Binder substitutions against a Vibrio DUF4145 protein

The target was a DUF4145 domain-containing protein from Vibrio, possibly a single domain of it.

Target sequence: MKSVEVIKGKWRSVFEKEDDLGVVLRAHIIIENIIEDFIGSRVQDVKAFQKMKLTFEQKKHMAMALGFDSRFDRPLKNLTTLRNKFAHDLRDNINQSDINNFYKSFDEIDKKAMNQQLCAVKNPSQQSLHKGLSDAPVRVQFTVYVTCLCVAIHSFVYSSM

Starting minibinder: DDDDDDEYRKRLLKAVDKAFDKYFKELENLKEKGKSNEESVLEIYQKFAARFARLFERLEKNQ

The two are predicted to dock like this:
Amino acid sequence: MKSVEVIKGKWRSVFEKEDDLGVVLRAHIIIENIIEDFIGSRVQDVKAFQKMKLTFEQKKHMAMALGFDSRFDRPLKNLTTLRNKFAHDLRDNINQSDINNFYKSFDEIDKKAMNQQLCAVKNPSQQSLHKGLSDAPVRVQFTVYVTCLCVAIHSFVYSSM
Amino acid sequence: DDDDDDEYRKRLLKAVDKAFDKYFKELENLKEKGKSNEESVLEIYQKFAARFARLFERLEKNQ
Repeated sequence: MKSVEVIKGKWRSVFEKEDDLGVVLRAHIIIENIIEDFIGSRVQDVKAFQKMKLTFEQKKHMAMALGFDSRFDRPLKNLTTLRNKFAHDLRDNINQSDINNFYKSFDEIDKKAMNQQLCAVKNPSQQSLHKGLSDAPVRVQFTVYVTCLCVAIHSFVYSSM
Repeated sequence: DDDDDDEYRKRLLKAVDKAFDKYFKELENLKEKGKSNEESVLEIYQKFAARFARLFERLEKNQ
């Protein structure tokens, strides 16, 4: 597993003045690295794995074959689709539809986790995470969701090692 | 306004660092105690997710 400080340092750059493409690419790379660490912990010959030069989708499926939680499949597909829109369609910005689709792709466990502290308050109107966050700029919404995805994946990989 | 944006980003980065520091410290504590099972680690992730989401909500309101 990569150093904790290296992962933390990479997430700092997500909050710098990057355009939307830069944020999506950095998040995708960080998550890819965590998935590679998981695969590397499970295979006999890490160097042979690295020489295969697998695509992100191939690494995701290989990781699942090795025990990676399938609940991450849908949000990772969504993230890859979003990255590909920038690469192939000359997309300039993340739009609200992209963010709505990304959030919907999360498992209920992860949606609940993102709202858990707000639900601990006895006031029924305290579903404000999603409601209050949906009023925020699209970039802020994406940053919250993708950071939580990264940490969800990191925590899973940490517990499996 | 540029100075205000820079100060906002500095406060945000400090709060983000604190959230990650707490997450990693809690994970390390569990591993030292031999309690890094799926349920305990999931709970630490849930705390991070809630804290991180509230951080951005709170900062957005103050602007």

However plausible, the structures and binding effects described here were all computed, not measured.

Step 1. Binder tyrosine 45 to phenylalanine was paired with phenylalanine 52 to leucine. Tyr45 had hydrogen-bonded to target Asp110, and Phe52 had lain against target Phe15, Val144 and Thr147. Per the model, the pair probably lowered affinity greatly, and the starting design remained the incumbent, the best so far. Phe45 stayed well packed without the hydrogen bond, while Leu52 reached only Thr147. Either loss could have contributed.

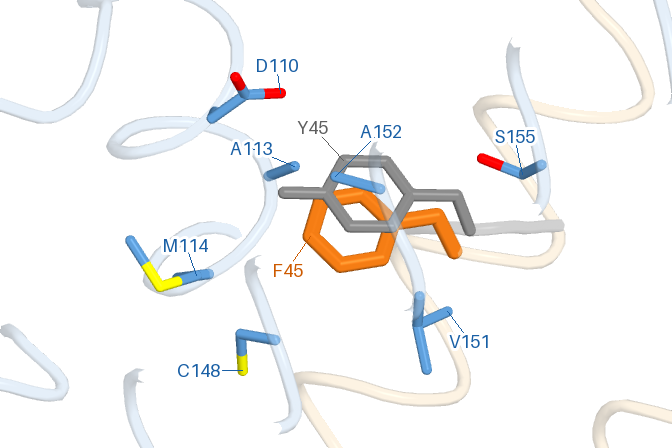
Tyrosine 45 to phenylalanine near target Asp110, Val151 and Ala152, with the old side chain gray, the new one orange and target residues blue. Here and below, any dashes link polar atoms that lie close in one sampled model; the text counts only contacts that most of the models share.

Step 2. Valine 16 to isoleucine came with valine 41 to asparagine. Val16, in the binder's first helix, had touched target Phe15; Val41, in the second, had touched target Ser155 and Ser159. The pair was predicted to help binding, and this design became the incumbent. Both residues kept their partners, and Asn41 added a hydrogen bond to the Ser155 backbone. An amide plausibly suited this polar patch, though neither substitution was tested alone.

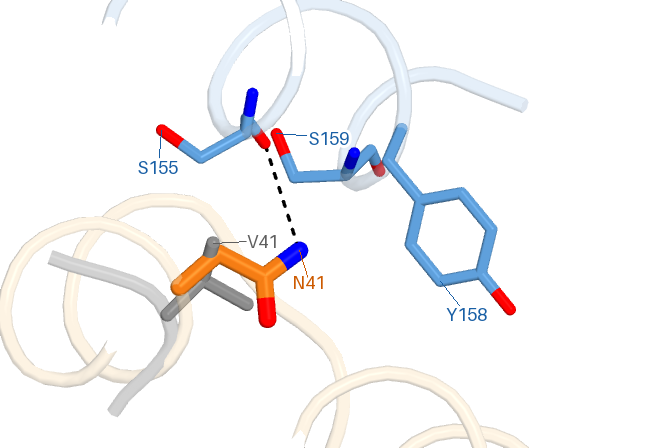
Valine 41 to asparagine, with target Ser155, Tyr158 and Ser159.

Step 3. Leucine 27 to alanine accompanied alanine 49 to valine. The old residues had rested on target Tyr158 and Ala113, respectively. After these substitutions the modelled complex held about as before, and the incumbent was kept. Ala27 still reached Tyr158 and Val49 added target Met114, so either both were tolerated or their effects cancelled.

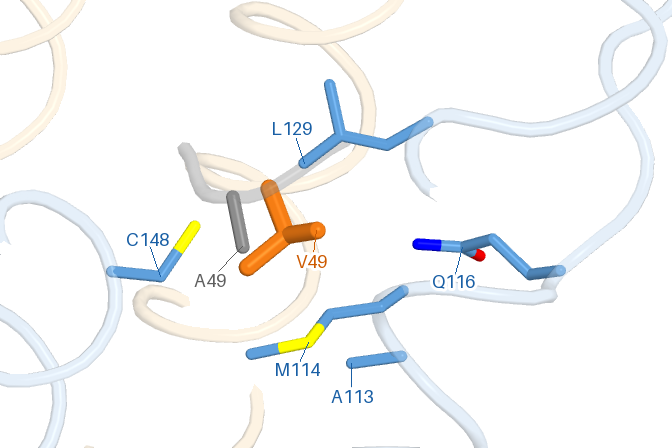
Alanine 49 to valine, with target Ala113 and Met114.

Step 4. Alanine 50 to arginine was combined with phenylalanine 52 to alanine. Ala50 had touched target Gln116, and Phe52 had covered target Phe15, Val144 and Thr147. With both in place, the binder underperformed the incumbent in the prediction. Arg50 retained Gln116, but Ala52 merely grazed Val144. Removing a large ring from a mostly nonpolar surface was the likelier cause.

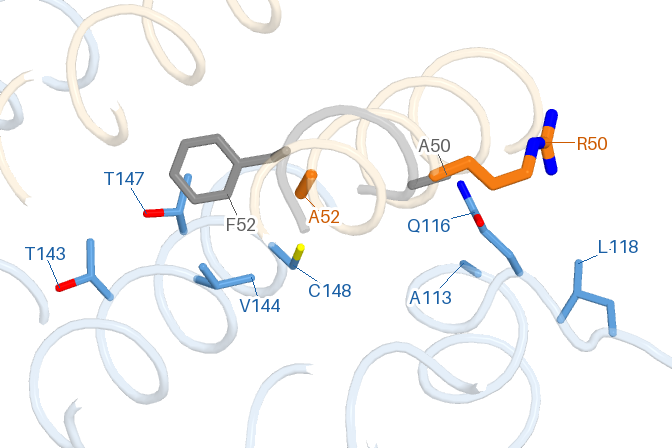
Phenylalanine 52 to alanine and alanine 50 to arginine, with target Gln116, Val144 and Thr147.

Step 5. Tyrosine 45 to valine was joined by glutamine 46 to methionine. Tyr45 had bonded to target Asp110 and nestled against Cys148, Val151 and Ala152; Gln46 had touched target Ala113. Swapping these in left a far weaker predicted binder, with no reliable placement on the target. Valine was probably too short to fill the ring's space, although the methionine could not be excused.

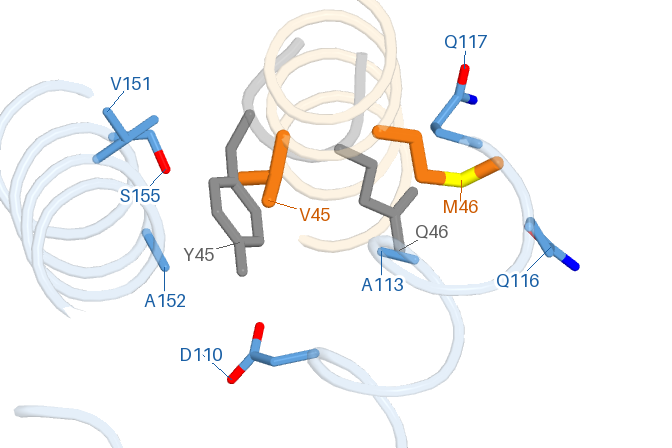
Tyrosine 45 to valine and glutamine 46 to methionine, with target Asp110, Ala113 and Val151.

Step 6. Asparagine 41 to aspartate was paired with glutamate 57 to glutamine. Asn41 had bonded to the target's Ser155 backbone, whereas Glu57 had no lasting partner. The model suggested a steep fall in affinity. The binder shifted, Gln57 met target Leu118, and Asp41 stayed by the serines without the hydrogen bond. Aspartate cannot donate to a backbone carbonyl, and its charge may have been costly to bury.

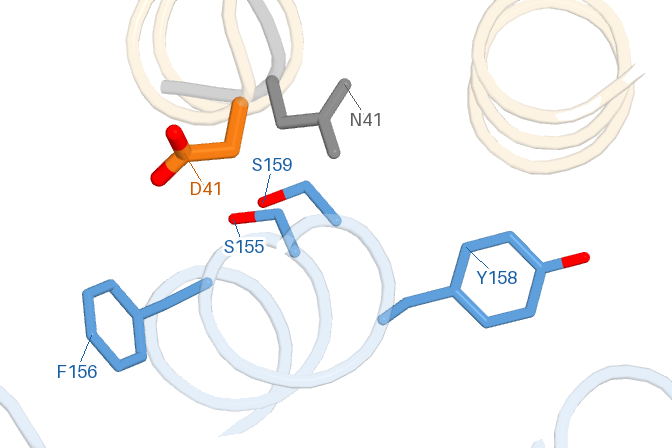
Asparagine 41 to aspartate, with target Ser155 and Ser159.

Step 7. Isoleucine 16 to alanine came with asparagine 41 to leucine. Ile16 had touched target Phe15, and Asn41 had bonded to target Ser155. This pair was predicted to hurt binding severely. Ala16 still reached Phe15, but Leu41 left Ser155 for target Tyr158 and Ser159, and binder Tyr23 lost its bond to the target's Val151 backbone. The disturbance appeared to centre on position 41.

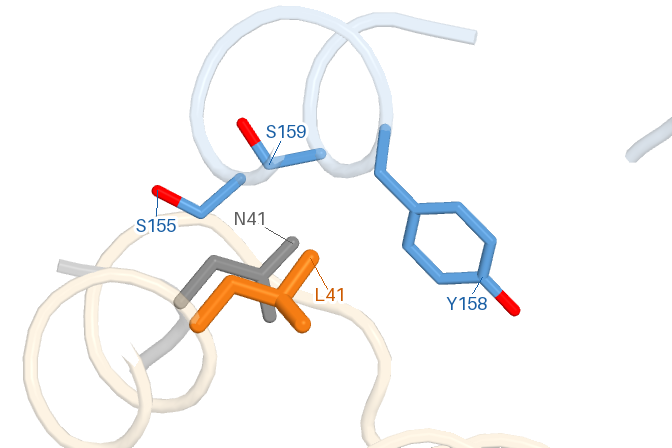
Asparagine 41 to leucine, with target Ser155, Tyr158 and Ser159.

Step 8. Tyrosine 23 to tryptophan accompanied phenylalanine 52 to glutamate. Tyr23 had hydrogen-bonded to target His154 and the backbone of Val151 and Ser155; Phe52 had covered the patch around target Val144. Owing to these substitutions, the computed complex weakened drastically, and no dependable arrangement emerged. Tryptophan probably could not reproduce the hydroxyl's bonds, and glutamate brought charge to a nonpolar site. Either might have sufficed.

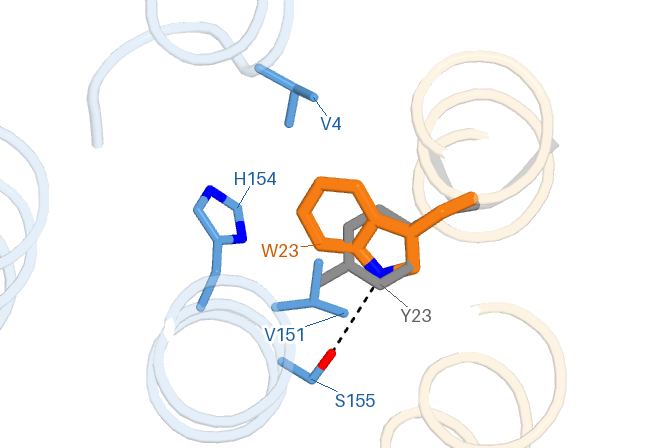
Tyrosine 23 to tryptophan, with target Val151, His154 and Ser155.

Step 9. Aspartate 17 to tyrosine was combined with alanine 50 to glutamine. Asp17 had formed a salt bridge with target Arg12, and Ala50 had touched target Gln116. With these in place, predicted binding fell far short of the incumbent's. Both new residues kept the same neighbours, but the salt bridge was gone. Lost charge pairing was a plausible cause, as was extra bulk at position 50.

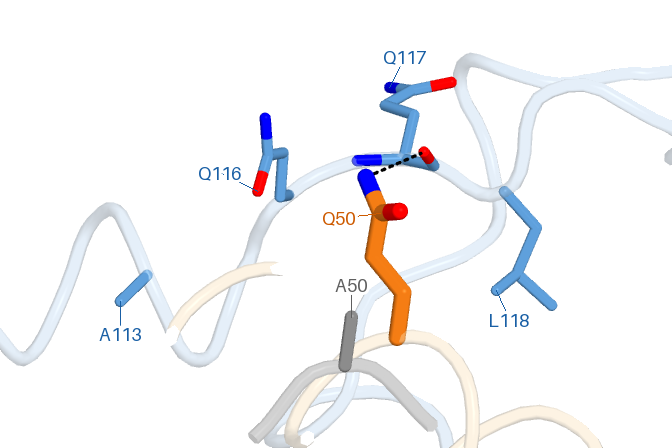
Alanine 50 to glutamine, with target Ala113, Gln116 and Gln117.

Step 10. Isoleucine 16 to valine was joined by tyrosine 45 to histidine. Ile16 had touched target Phe15, and Tyr45 had spanned target Asp110, Cys148, Val151 and Ala152. The swap gave a much weaker binder in the model. The binder moved, Val16 barely reached the target, and His45 held only Val151 and Ala152. The smaller, more polar ring probably filled this site poorly.

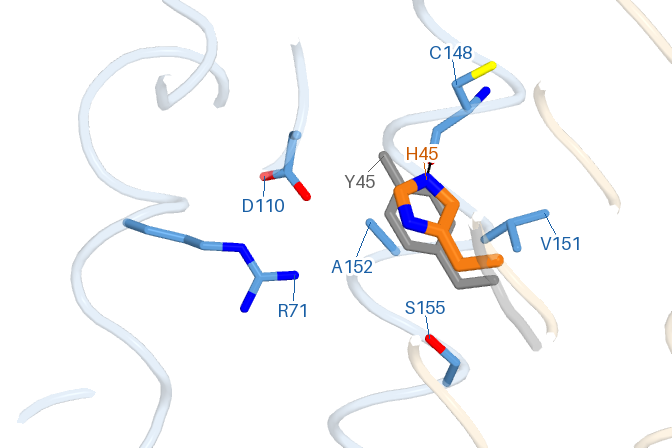
Tyrosine 45 to histidine, with target Asp110, Cys148, Val151 and Ala152.

Step 11. Asparagine 41 to leucine was made alone, at the residue bonded to the target's Ser155 backbone. Per the model, it probably lowered affinity sharply. Leu41 again settled on target Tyr158 and Ser159, while binder Tyr23 lost its bond to target Val151 and binder Phe24 left target His154. Leucine was thus enough to explain step 7, seemingly because a bulkier, nonpolar side chain unsettled neighbouring contacts.

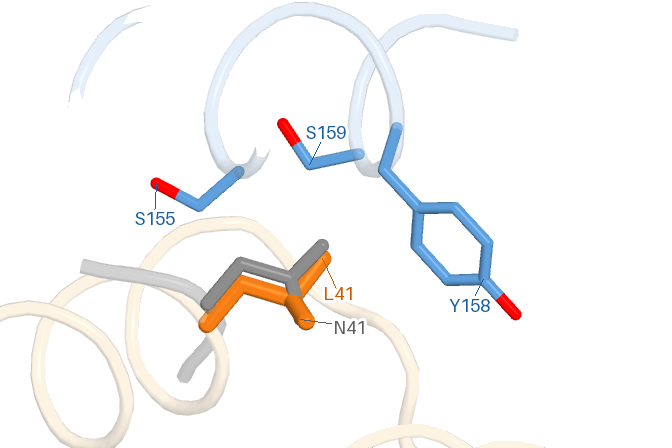
Asparagine 41 to leucine, with target Ser155, Tyr158 and Ser159.

Step 12. Phenylalanine 20 to alanine was paired with leucine 42 to lysine. Phe20 had packed against target Lys8, Trp11, Thr147 and Val151; Leu42 had only brushed target Arg71 and Ile109. These substitutions were predicted to harm binding greatly, and the binder could not be placed with confidence. Losing the well-packed ring was the likelier cause, though Lys42 might also have repelled Arg71.

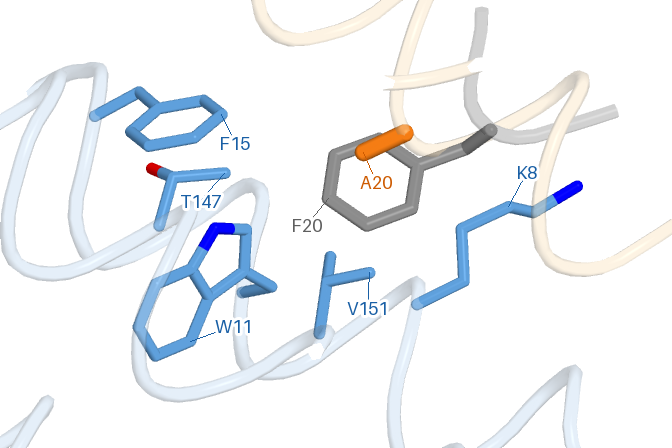
Phenylalanine 20 to alanine, with target Lys8, Trp11, Thr147 and Val151.

Step 13. Arginine 54 to tyrosine came with glutamate 57 to arginine, late in the second helix, where neither old residue had a steady target partner. Owing to the pair, the modelled complex strengthened, and this design became the incumbent. Tyr54 lay on target Gln117, Leu118 and Val121. Arg57 ran along target Leu118, Leu129, Leu133 and Ala136 and formed a salt bridge with Asp135. Binder Ala50 also gained a backbone hydrogen bond to target Ala113. The gain probably came from covering fresh nonpolar surface and matching its nearby charge.

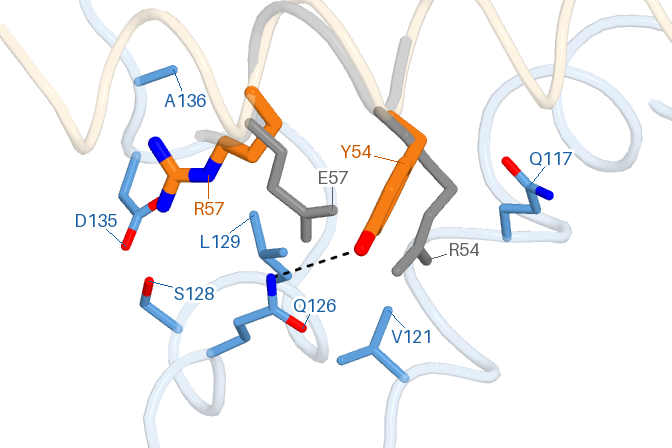
Glutamate 57 to arginine and arginine 54 to tyrosine, with target Gln117, Val121, Leu129 and Asp135.

Step 14. Serine 36 to alanine accompanied alanine 49 to valine. Ser36, in the binder's loop, had grazed target Tyr158 and Ser159; Ala49 had by now fitted against target Ala113, Met114 and Cys148. With both in place, the binder was predicted to trail the incumbent. Ala36 made no steady contact, and Val49 lost Ala113. The closer fit after step 13 may have left less room for valine than in step 3.

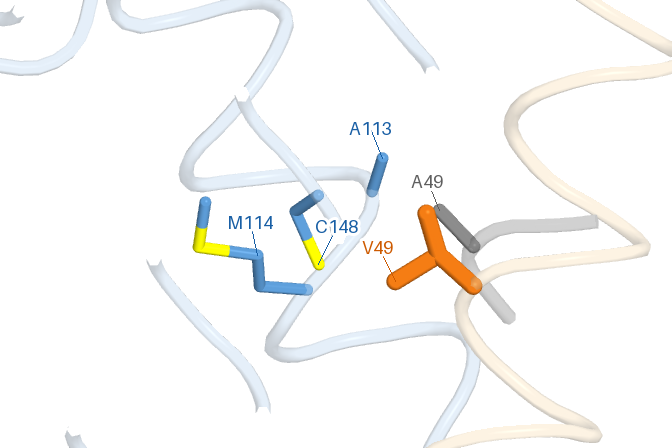
Alanine 49 to valine, with target Ala113, Met114 and Cys148.

Step 15. Tyrosine 45 to phenylalanine was combined with alanine 49 to valine. Tyr45 had bonded to target Asp110, and Ala49 had sat among target Ala113, Met114 and Cys148. Swapping these in yielded a weaker predicted binder. Phe45 kept its packing without the bond, Val49 held only Met114, and binder Ala50 lost its backbone bond to Ala113. Valine may have wedged the helices apart.

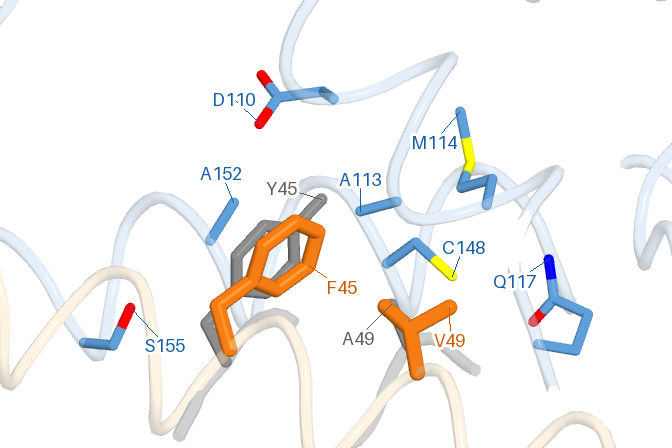
Tyrosine 45 to phenylalanine and alanine 49 to valine, with target Asp110, Ala113 and Met114.

Step 16. Isoleucine 16 to valine was joined by arginine 51 to glutamate. Ile16 had touched target Phe15, and Arg51 had skimmed target Gln117. The model indicated essentially unaltered affinity, and the incumbent stayed. Val16 lost steady contact, while Glu51 still skimmed Gln117. Both positions seemed peripheral, which pointed to position 41 in step 2 and position 45 in step 10.

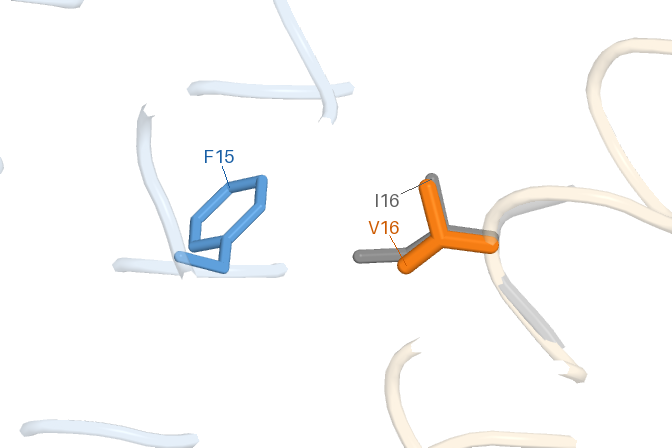
Isoleucine 16 to valine, with target Phe15.

Step 17. Phenylalanine 20 to leucine was paired with phenylalanine 48 to valine. Both rings had pressed on target Thr147 and Val151, and Phe20 also on Lys8 and Trp11. The pair was predicted to hurt binding badly. The binder shifted, with Leu20 keeping only Lys8 and Trp11, and Val48 only Val151. The smaller side chains probably left the centre of the interface underfilled.

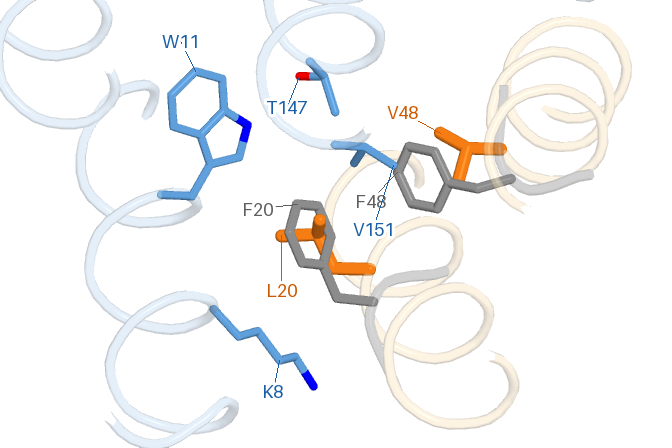
Phenylalanine 20 to leucine and phenylalanine 48 to valine, with target Lys8, Trp11, Thr147 and Val151.

Step 18. Glutamate 28 to aspartate came with tyrosine 45 to phenylalanine. Glu28 had grazed target Tyr158, and Tyr45 had bonded to target Asp110. After both substitutions the computed complex was about as stable as before, and the incumbent was retained. Phe45 left Asp110 but kept target Cys148, Val151 and Ala152. Asp28 bonded to Tyr158, and binder Asn41 regained a lapsed bond to target Ser155. The hydroxyl therefore seemed dispensable, or at least compensable.

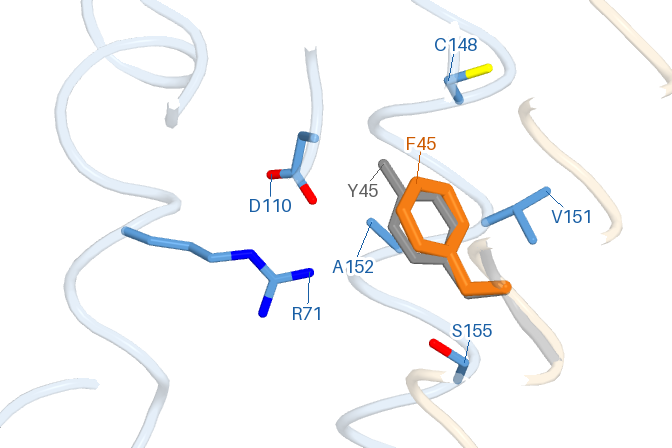
Tyrosine 45 to phenylalanine, with target Asp110, Cys148, Val151 and Ala152.

Step 19. Glutamate 38 to histidine was made alone, early in the second helix, where Glu38 had rested on target Phe156. With histidine in place, the binder outperformed the incumbent in the prediction and replaced it. His38 kept the same partner, and a largely neutral ring may have suited that aromatic surface better than a carboxylate. Farther off, binder Arg9 formed a salt bridge with target Glu16, and binder Leu13 and Ile16 met target Trp11. The local contact did not explain those changes.

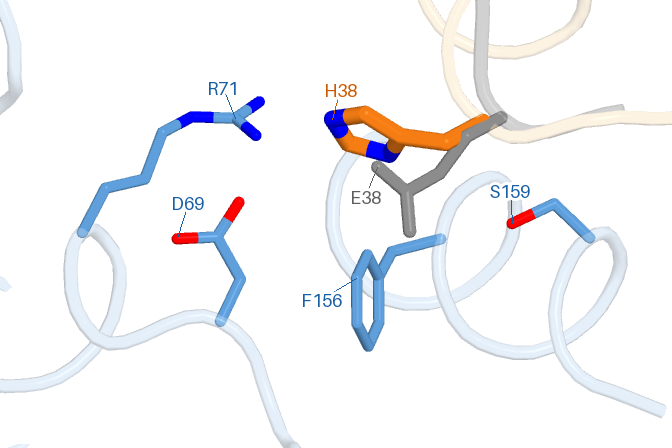
Glutamate 38 to histidine, with target Arg71, Phe156 and Ser159.

The best design overall carried Ile16, His38, Asn41, Tyr54 and Arg57, from steps 2, 13 and 19. Its interface was modelled with confidence, and it was predicted to bind far better than the starting design.

Final minibinder: DDDDDDEYRKRLLKAIDKAFDKYFKELENLKEKGKSNHESNLEIYQKFAARFAYLFRRLEKNQ

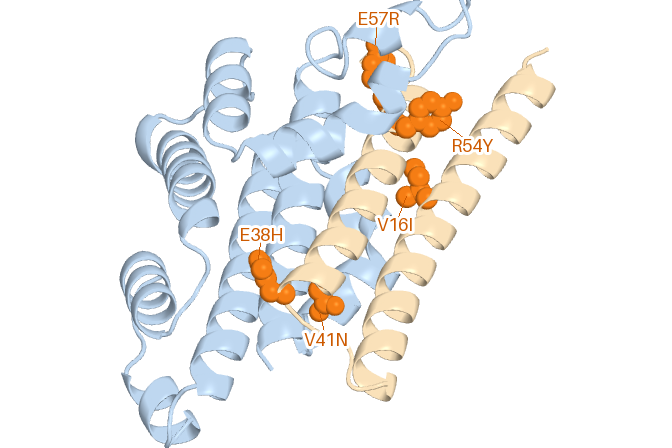
The final complex, with the target pale blue, the binder pale orange and side chains that differ from the start as orange spheres.

The predictions favored an aromatic core, although most evidence came from paired substitutions. It comprised binder Phe20 on target Trp11, Phe48 and Phe52 around target Thr147, Tyr23 bonded near target His154, and tyrosine or possibly phenylalanine at 45 against target Cys148, Val151 and Ala152. Designs that shrank or charged these rings, or enlarged Tyr23, all fared worse.

Around that core, the predictions favored a compact, neutral, polar residue at binder position 41. Asparagine fared better than leucine or aspartate, although its hydrogen bond was absent from the final model. They also favored histidine at 38 against target Phe156, and Tyr54 with Arg57 over the target's Leu118 patch and Asp135. Positions 16 and 51 appeared tolerant, whereas larger residues at 49 and 50 and replacement of Asp17 seemed best avoided.